Substitutions at the interface of a nanobody with cyanophage Pam3 gp18

The starting design was a 117-residue nanobody that sat against strands and loops of its target, the cyanophage baseplate Pam3 plug gp18 domain-containing protein, mainly through CDR2 and CDR3. All structures and binding effects described here were computed, not measured.

Target sequence: MAVRDYIPIEIDNIPELFEIDLAGRSYLFGINYAASEDLYSVDLYDINEVPIILGEKLVLNERLWSDFVNDQLPPIDIVPLDESGKEQCITKENFMKTVFLYVDDLSDEVQNPSLDNEVG

Starting nanobody: EVQLVESGGGLVQPGGSLTLSCAASGFTFSDYGMAWYRQAPGKKRELVAYISIHGLTIYMKSVKGRFTISRDNAKNSVYLQMNSLRAEDTAVYYCAALGRNGINNYWGQGTLVTVSS

This is the structural model for those sequences.
């Protein structure tokens, strides 16, 4: 199993839209911050800037888009986590300091292992 | 001691190309995501490109299609291929190693890229 990656986000550049490759596909990923609610949210677009799902609230320990079934979503888990286990929620003070947006490699694109499926 | 040593900066004409290199030592290179940042005078530092330990890539929108980040774990090195350079790409470019939880980040000294006729 692959070791989990995280998405490096520059807090000072929010709101920001960047290109990211997830599970072999390219997306545009938008990060927003709502100061009145002290929350971060994610917008996901395809590479043509067509919205896939907008306004996903980041909630500590909750996978993004877990309530949705949509074949356009990347087949991987994205989850905000604090590996120390001490944080209770995501705030302006802890995001990208102790709480990070991790990417789990749970792709449904795993090749059939009975064939020569590894290119090393 | 950790070292990140950038090279490849210099003066180039608009539309030209440069390859930046960053040689790393003093840490387990394959355990770190690698990034190129840049800072122009009077501006905030900005992430130009990132490559994770598993090859996930991120590019700032203004360099998409012009710049390519790559890494070679056998050489402990990360590269930035910069094509179709513009005057607004003029900056000091920094190599960075981004650790888990963001608390063990390492930075190079920077290499100047000047795009000018």
């Amino acid at each position: 199993m692959a070791v989990r990656d995280y998405i490096p986000i520059e807090i000072d550049n929010i709101p920001e839209l960047f290109e990211i490759d997830l599970a072999g596909r390219s997306y545009l990923f938008g990060i927003n911050y709502a100061a009145s609610e002290d929350l971060y949210s994610v917008d996901l677009y395809d590479i043509n800037e067509v919205p896939i799902i907008l306004g996903e609230k980041l909630v500590l320990n909750e996978r993004l888009w877990s309530d949705f079934v949509n074949d356009q979503l990347p087949p991987i888990d994205i989850v905000p986590l604090d590996e120390s286990g001490k944080e209770q929620c995501i705030t302006k003070e802890n995001f990208m300091k102790t709480v990070f947006l991790y990417v789990d490699d749970l792709s449904d694109e795993v090749q059939n292992p009975s064939l020569d499926n590894e290119v090393g | 001691e950790v070292q990140l040593v950038e090279s490849g900066g210099g003066l180039v004409q608009p539309g030209g190309s440069l390859t930046l290199s960053c040689a790393a030592s003093g840490f387990t290179f394959s355990d770190y995501g690698m990034a190129w940042y840049r800072q122009a005078p009077g501006k905030k530092r900005e992430l130009v490109a990132y490559i994770s330990i598993h090859g996930l890539t991120i590019y700032m929108k203004s360099v998409k299609g012009r710049f390519t980040i790559s890494r070679d774990n056998a050489k402990n090195s990360v590269y930035l291929q910069m094509n179709s350079l513009r005057a607004e790409d003029t900056a000091v470019y920094y190599c960075a190693a981004l650790g888990r939880n963001g608390i063990n980040n390492y930075w190079g000294q920077g290499t100047l890229v000047t795009v000018s006729s």

Numbering is sequential along each chain and follows no antibody scheme, and residues belong to the nanobody unless assigned to the target. In CDR2, Thr57 and Tyr59 paired backbone to backbone with target Asp21 and Glu19, while Tyr50, Leu56 and Ile58 covered a nonpolar patch formed by target Pro8, Phe18, Ile20 and Val103. Ser52 and His54 hydrogen-bonded to target Asp5, and CDR3 lay against target Tyr6 and Pro8. Lys61, Lys64 and Arg100 formed salt bridges with target Glu49, Glu19 and Glu83, respectively. Each trial modified the best design so far, the incumbent, and was compared with it.

The first trial changed Tyr50, which rested against target Pro8, to Asp. Predicted binding was much weaker, and no reliable bound arrangement emerged. Aromatic rings stack well on proline, and a short, charged side chain was probably a poor replacement.

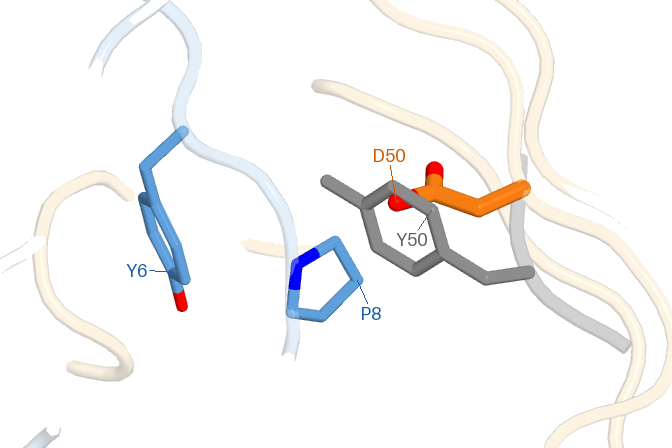
Tyr50 to Asp, with the old side chain in gray, the new one in orange, and target Tyr6 and Pro8 in blue. Throughout, dashed lines are the polar contacts of just the one model drawn; the description keeps to bonds found in a majority of the models.

The second trial replaced the same ring over target Pro8 by changing Tyr50 to Ala. Predicted affinity was lower. Alanine still touched the proline, but Tyr37 and His54 lost hydrogen bonds to target Glu10 and Asp5, and Asn101 lost contact with target Phe100. The ring may therefore have helped seat the wider interface.

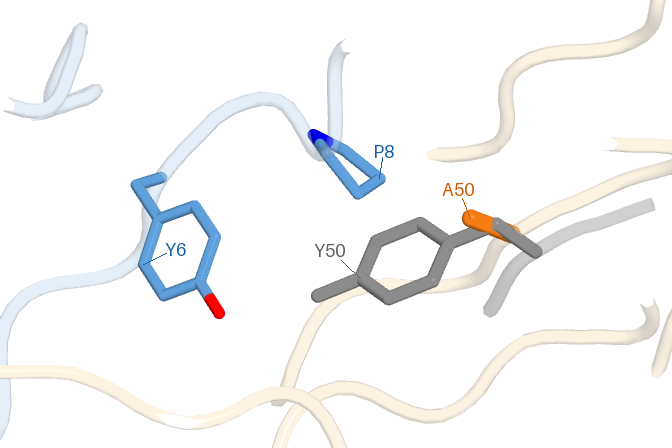
Tyr50 to Ala, beside target Tyr6 and Pro8.

Next, Tyr50 to Ile offered target Pro8 a branched aliphatic neighbor. The substitution was predicted to be severely damaging, leaving the complex poorly defined. Hydrophobicity alone appeared insufficient here, perhaps because a branched chain could not reproduce the flat face of the ring.

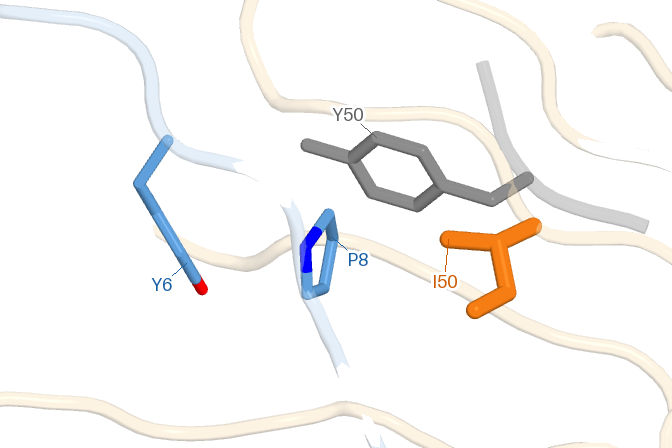
Tyr50 to Ile, with target Tyr6 and Pro8.

The fourth trial combined Leu56 to Phe with Asn101 to Arg in CDR3. Leu56 had touched target Ile20 and Val103, while Asn101 had touched target Phe100 and hydrogen-bonded to target Tyr102. Predicted binding was essentially unchanged, and neither substitution was kept. Phe56 added contacts with target Asp5, Ile7 and Leu22, whereas Arg101 shifted to target Ser84 and Thr98. A gain may have offset a loss, but the effects could not be separated.

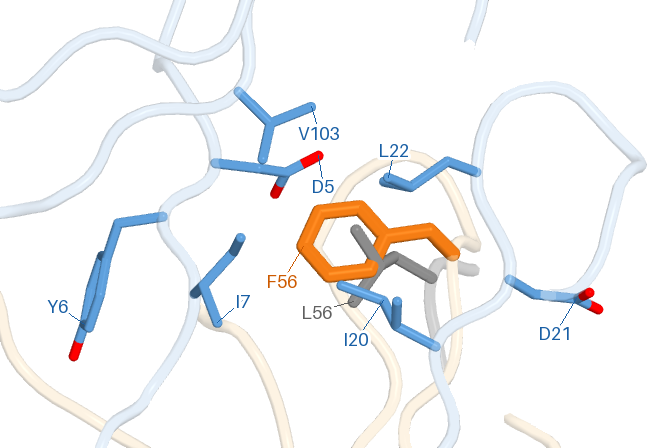
Leu56 to Phe, among target residues including Ile7, Ile20, Leu22 and Val103.

In CDR3, Leu98, another neighbor of target Pro8, was changed to Arg. This was predicted to be tolerated without benefit, so the starting design remained the incumbent. Arg98 touched target Tyr6 and Pro8 and formed a salt bridge with target Glu10, while Asn101 lost contact with target Phe100. The added interactions may only have balanced their costs.

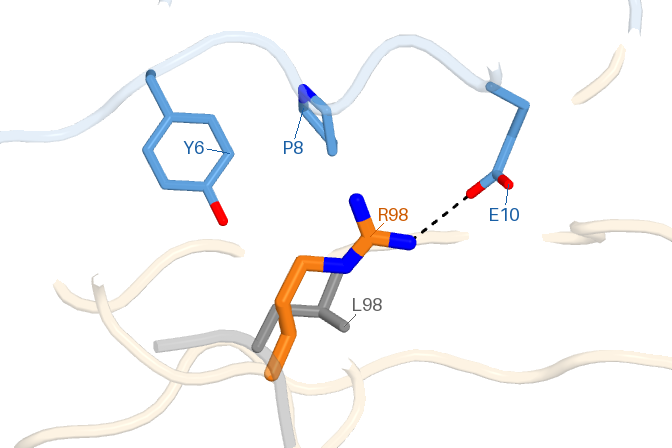
Leu98 to Arg, near target Tyr6, Pro8 and Glu10.

The sixth trial, Ile58 to Pro, altered a side chain nestled among target Pro8, Phe18 and Ile20. Predicted affinity was far lower, and the nanobody could not be placed with confidence. Proline probably both reduced the nonpolar packing and distorted the segment that paired with the target strand.

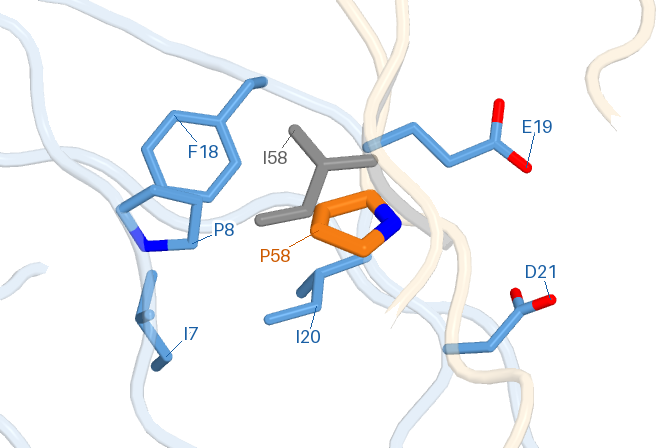
Ile58 to Pro, overlaid on the earlier design's pose, with target residues including Pro8, Phe18 and Ile20.

The seventh trial paired Asp31 to Leu, at a CDR1 position without stable target contact, with Leu56 to Met, beside target Ile20 and Val103. Predicted binding was stronger, and both substitutions entered the incumbent. Met56 kept those contacts and Leu31 grazed target Val3. Elsewhere, Lys64 reached target Ile47, and Tyr37 lost its hydrogen bond to target Glu10. A flexible methionine may have fitted the patch better, or removing a negative charge may have suited the acidic target, but neither substitution was tested alone.

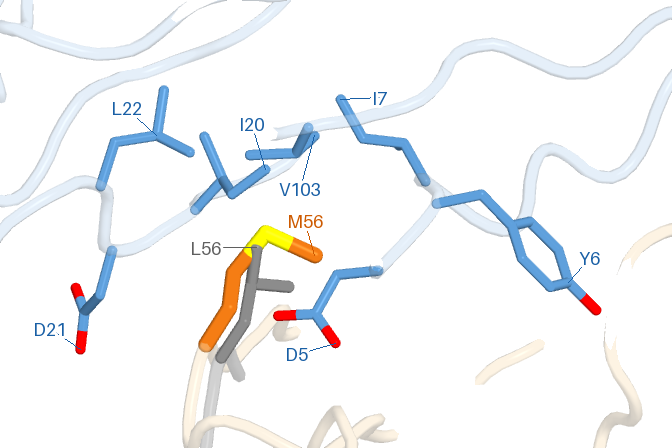
Leu56 to Met, among target residues including Ile7, Ile20, Leu22 and Val103.

Gly99 in CDR3, whose backbone hydrogen-bonded to target Tyr6, was then changed to Asp. The variant had lower predicted affinity than the incumbent. The backbone bond survived and Tyr37 regained its bond to target Glu10, but Leu98 came away from target Pro8. Glycine may have allowed a loop shape that aspartate disfavored.

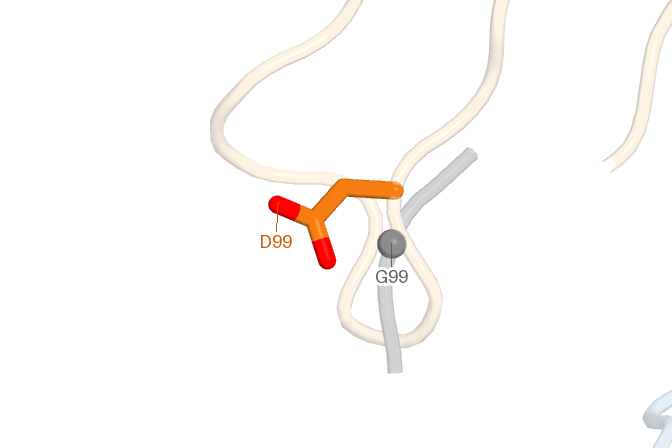
Gly99 to Asp, with no target residue near enough to be drawn.

The ninth trial changed Asn105, a CDR3 residue in marginal contact with target Tyr6, to Asp. Predicted binding stayed about level, and the incumbent was retained. Asp105 made no lasting target contact. Although some contacts shifted elsewhere, the position was probably too peripheral to matter much.

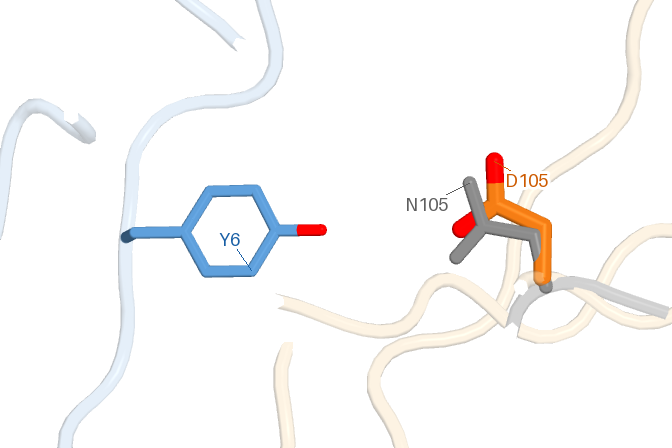
Asn105 to Asp, with target Tyr6.

The tenth trial joined Tyr50 to Asn, over target Pro8, with Tyr59 to Asn, at the backbone pairing with target Glu19. Together they were predicted to be highly damaging, and no dependable complex was obtained. Given the earlier substitutions at position 50, losing that ring could have been sufficient, though the contribution of Asn59 was unresolved.

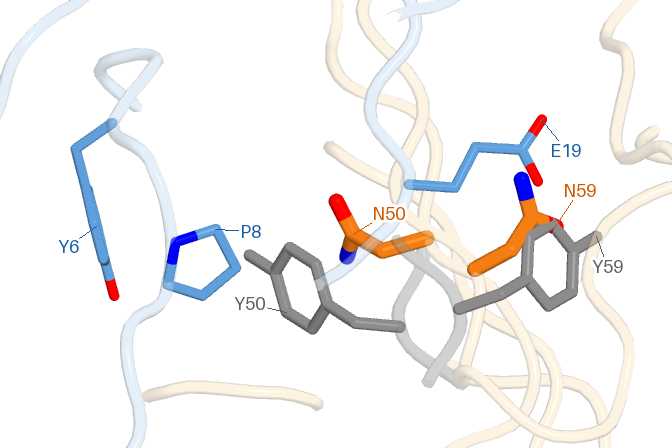
Tyr50 to Asn and Tyr59 to Asn, with target Tyr6, Pro8 and Glu19.

Leu98 to Tyr followed, replacing an aliphatic contact with target Pro8. Predicted binding was far weaker. With no trustworthy bound structure, the cause remained uncertain, but a broad, rigid ring may not have fitted where leucine and the flexible arginine had.

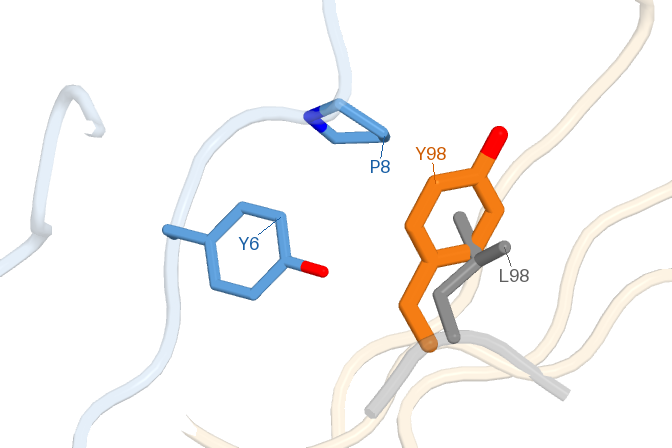
Leu98 to Tyr, beside target Tyr6 and Pro8.

The twelfth trial changed the same neighbor of target Pro8, Leu98, to Lys. This was predicted to be advantageous and was carried forward. Lys98 lay against target Tyr6 and Pro8 and formed a salt bridge with target Glu10. Tyr37 recovered its hydrogen bond to that glutamate, and His54 gained a backbone bond to target Asp5. Lysine plausibly supplied both a slender nonpolar stem and a complementary charge. Arginine had made similar contacts without benefit in an earlier incumbent, however, so the salt bridge alone was an incomplete explanation.

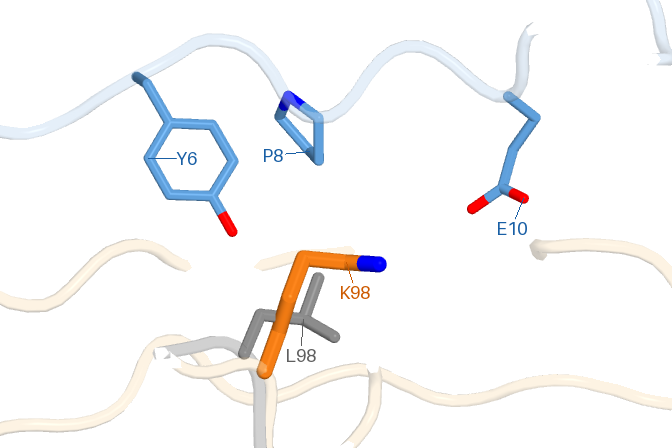
Leu98 to Lys, near target Tyr6, Pro8 and Glu10.

Met56, which by then touched target Ile7, Ile20, Leu22 and Val103, was next changed to Ile. Predicted affinity was much lower, and the binding mode became uncertain. Because leucine, phenylalanine and methionine had all been accommodated, the likely difficulty was that isoleucine branches immediately beside the backbone.

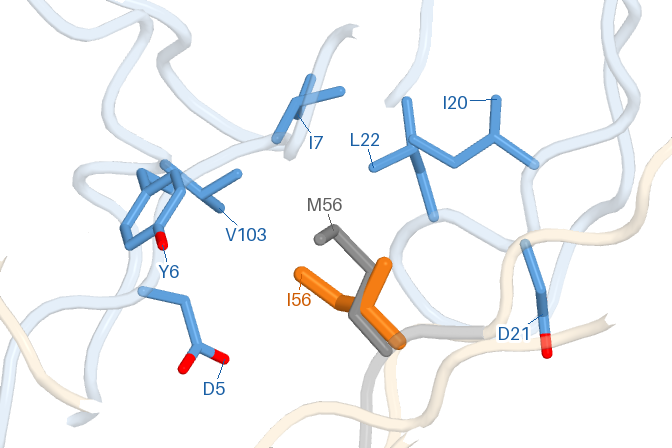
Met56 to Ile, among target residues including Ile7, Ile20, Leu22 and Val103.

In the fourteenth trial, Ile53 to Arg altered a CDR2 residue that touched target Val3 and made a backbone hydrogen bond with target Asp5. The result was much weaker predicted binding. Arg53 still touched the valine and bonded to its backbone, but the backbone bonds from positions 53 and 54 to target Asp5 disappeared, as did packing against target Leu17 and Glu19. The long side chain may have displaced CDR2, despite a charge suited to an acidic target.

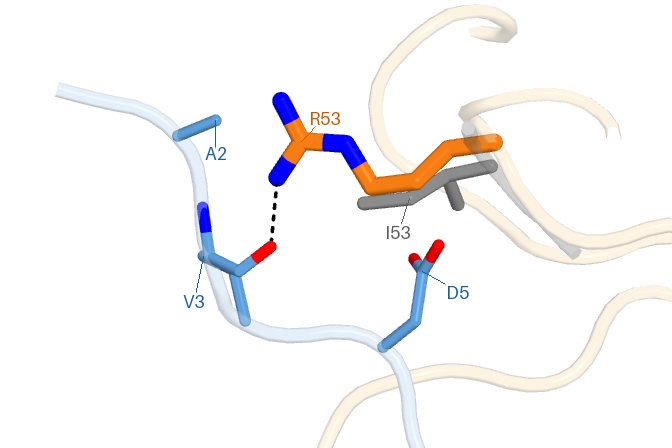
Ile53 to Arg, with target Ala2, Val3 and Asp5.

Tyr59, which lay against target Glu19 and paired with its backbone, was then changed to Lys. Predicted affinity was higher, and this variant became the incumbent. Lys59 preserved both interactions, while Ile58 gained contact with target Ile7. A positive charge near the glutamate may have helped, although Lys59 formed no salt bridge in the model.

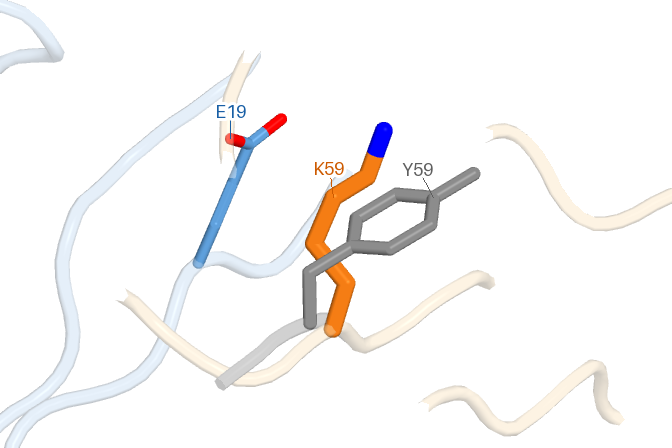
Tyr59 to Lys, beside target Glu19.

The sixteenth trial changed Ser30, a CDR1 residue with no persistent target contact, to Gly. Predicted binding was little altered, and the substitution was not adopted. Glycine likewise stayed unengaged, consistent with a position outside the working interface.

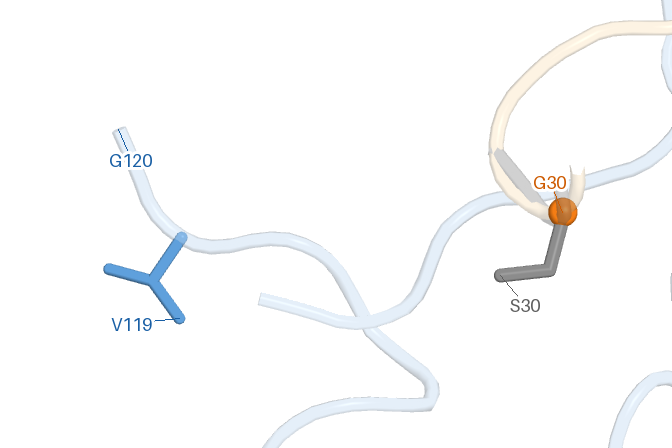
Ser30 to Gly, with target Val119 and Gly120.

Lys98 was next changed to Arg. In the incumbent, the lysine touched target Tyr6 and Pro8 but no longer showed its salt bridge. The exchange was predicted to be tolerated with no clear gain, so lysine stayed. Arg98 kept the packing and bridged to target Glu10, again suggesting that this bridge added little by itself.

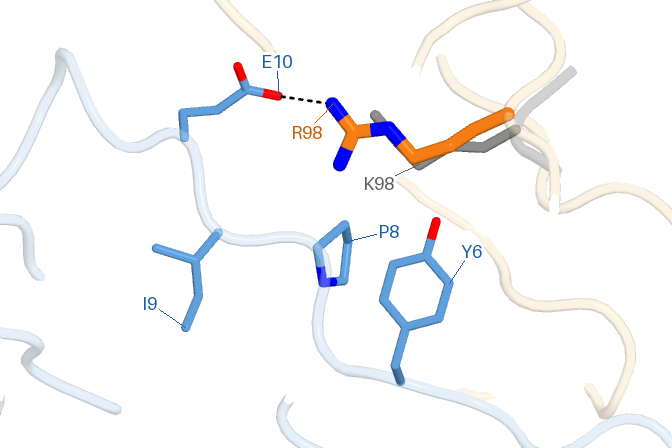
Lys98 to Arg, near target Tyr6, Pro8, Ile9 and Glu10.

The eighteenth trial changed Ser52, which sat against target Asp5 and hydrogen-bonded to it, to Lys. This was predicted to be strongly damaging, and no convincing bound orientation was found. Although the charges were complementary, lysine was probably too long for a site where a small hydroxyl approached the aspartate closely.

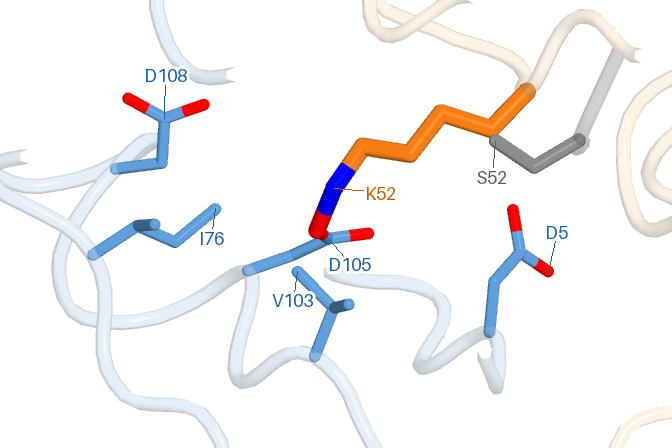
Ser52 to Lys, with target Asp5, Ile76, Val103, Asp105 and Asp108.

The best design overall carried Asp31 to Leu, Leu56 to Met, Tyr59 to Lys and Leu98 to Lys. Its predicted binding was much stronger than that of the starting design, and its interface was modelled with confidence.

Final nanobody: EVQLVESGGGLVQPGGSLTLSCAASGFTFSLYGMAWYRQAPGKKRELVAYISIHGMTIKMKSVKGRFTISRDNAKNSVYLQMNSLRAEDTAVYYCAAKGRNGINNYWGQGTLVTVSS

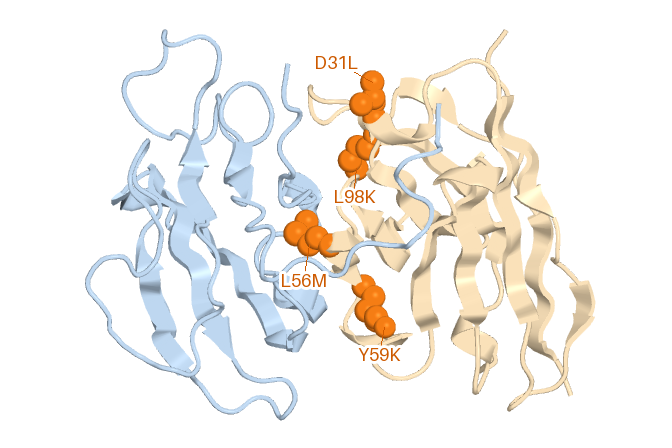
The whole final complex, with the target in pale blue, the nanobody in pale orange, and side chains that differ from the start as orange spheres.

Taken together, the predictions favored a binder whose CDR2 backbone paired with target Glu19 and Asp21 while its side chains covered the adjoining nonpolar patch. That meant the tyrosine ring at position 50 over target Pro8, isoleucine at 58, and a nonpolar residue at 56 without branching next to the backbone. Methionine served there, though its benefit was seen only together with Leu31. Around target Asp5, the models favored retaining the small Ser52, the nonpolar Ile53 and the hydrogen-bonding His54, and beside target Tyr6 they preferred Gly99 to aspartate.

The predictions also favored lysine at 59 and 98, near target Glu19 and Glu10, but the value of positive charge depended on its position. They argued against long basic residues at 52 and 53, loss of the ring at 50, isoleucine at 56, proline at 58 and tyrosine at 98.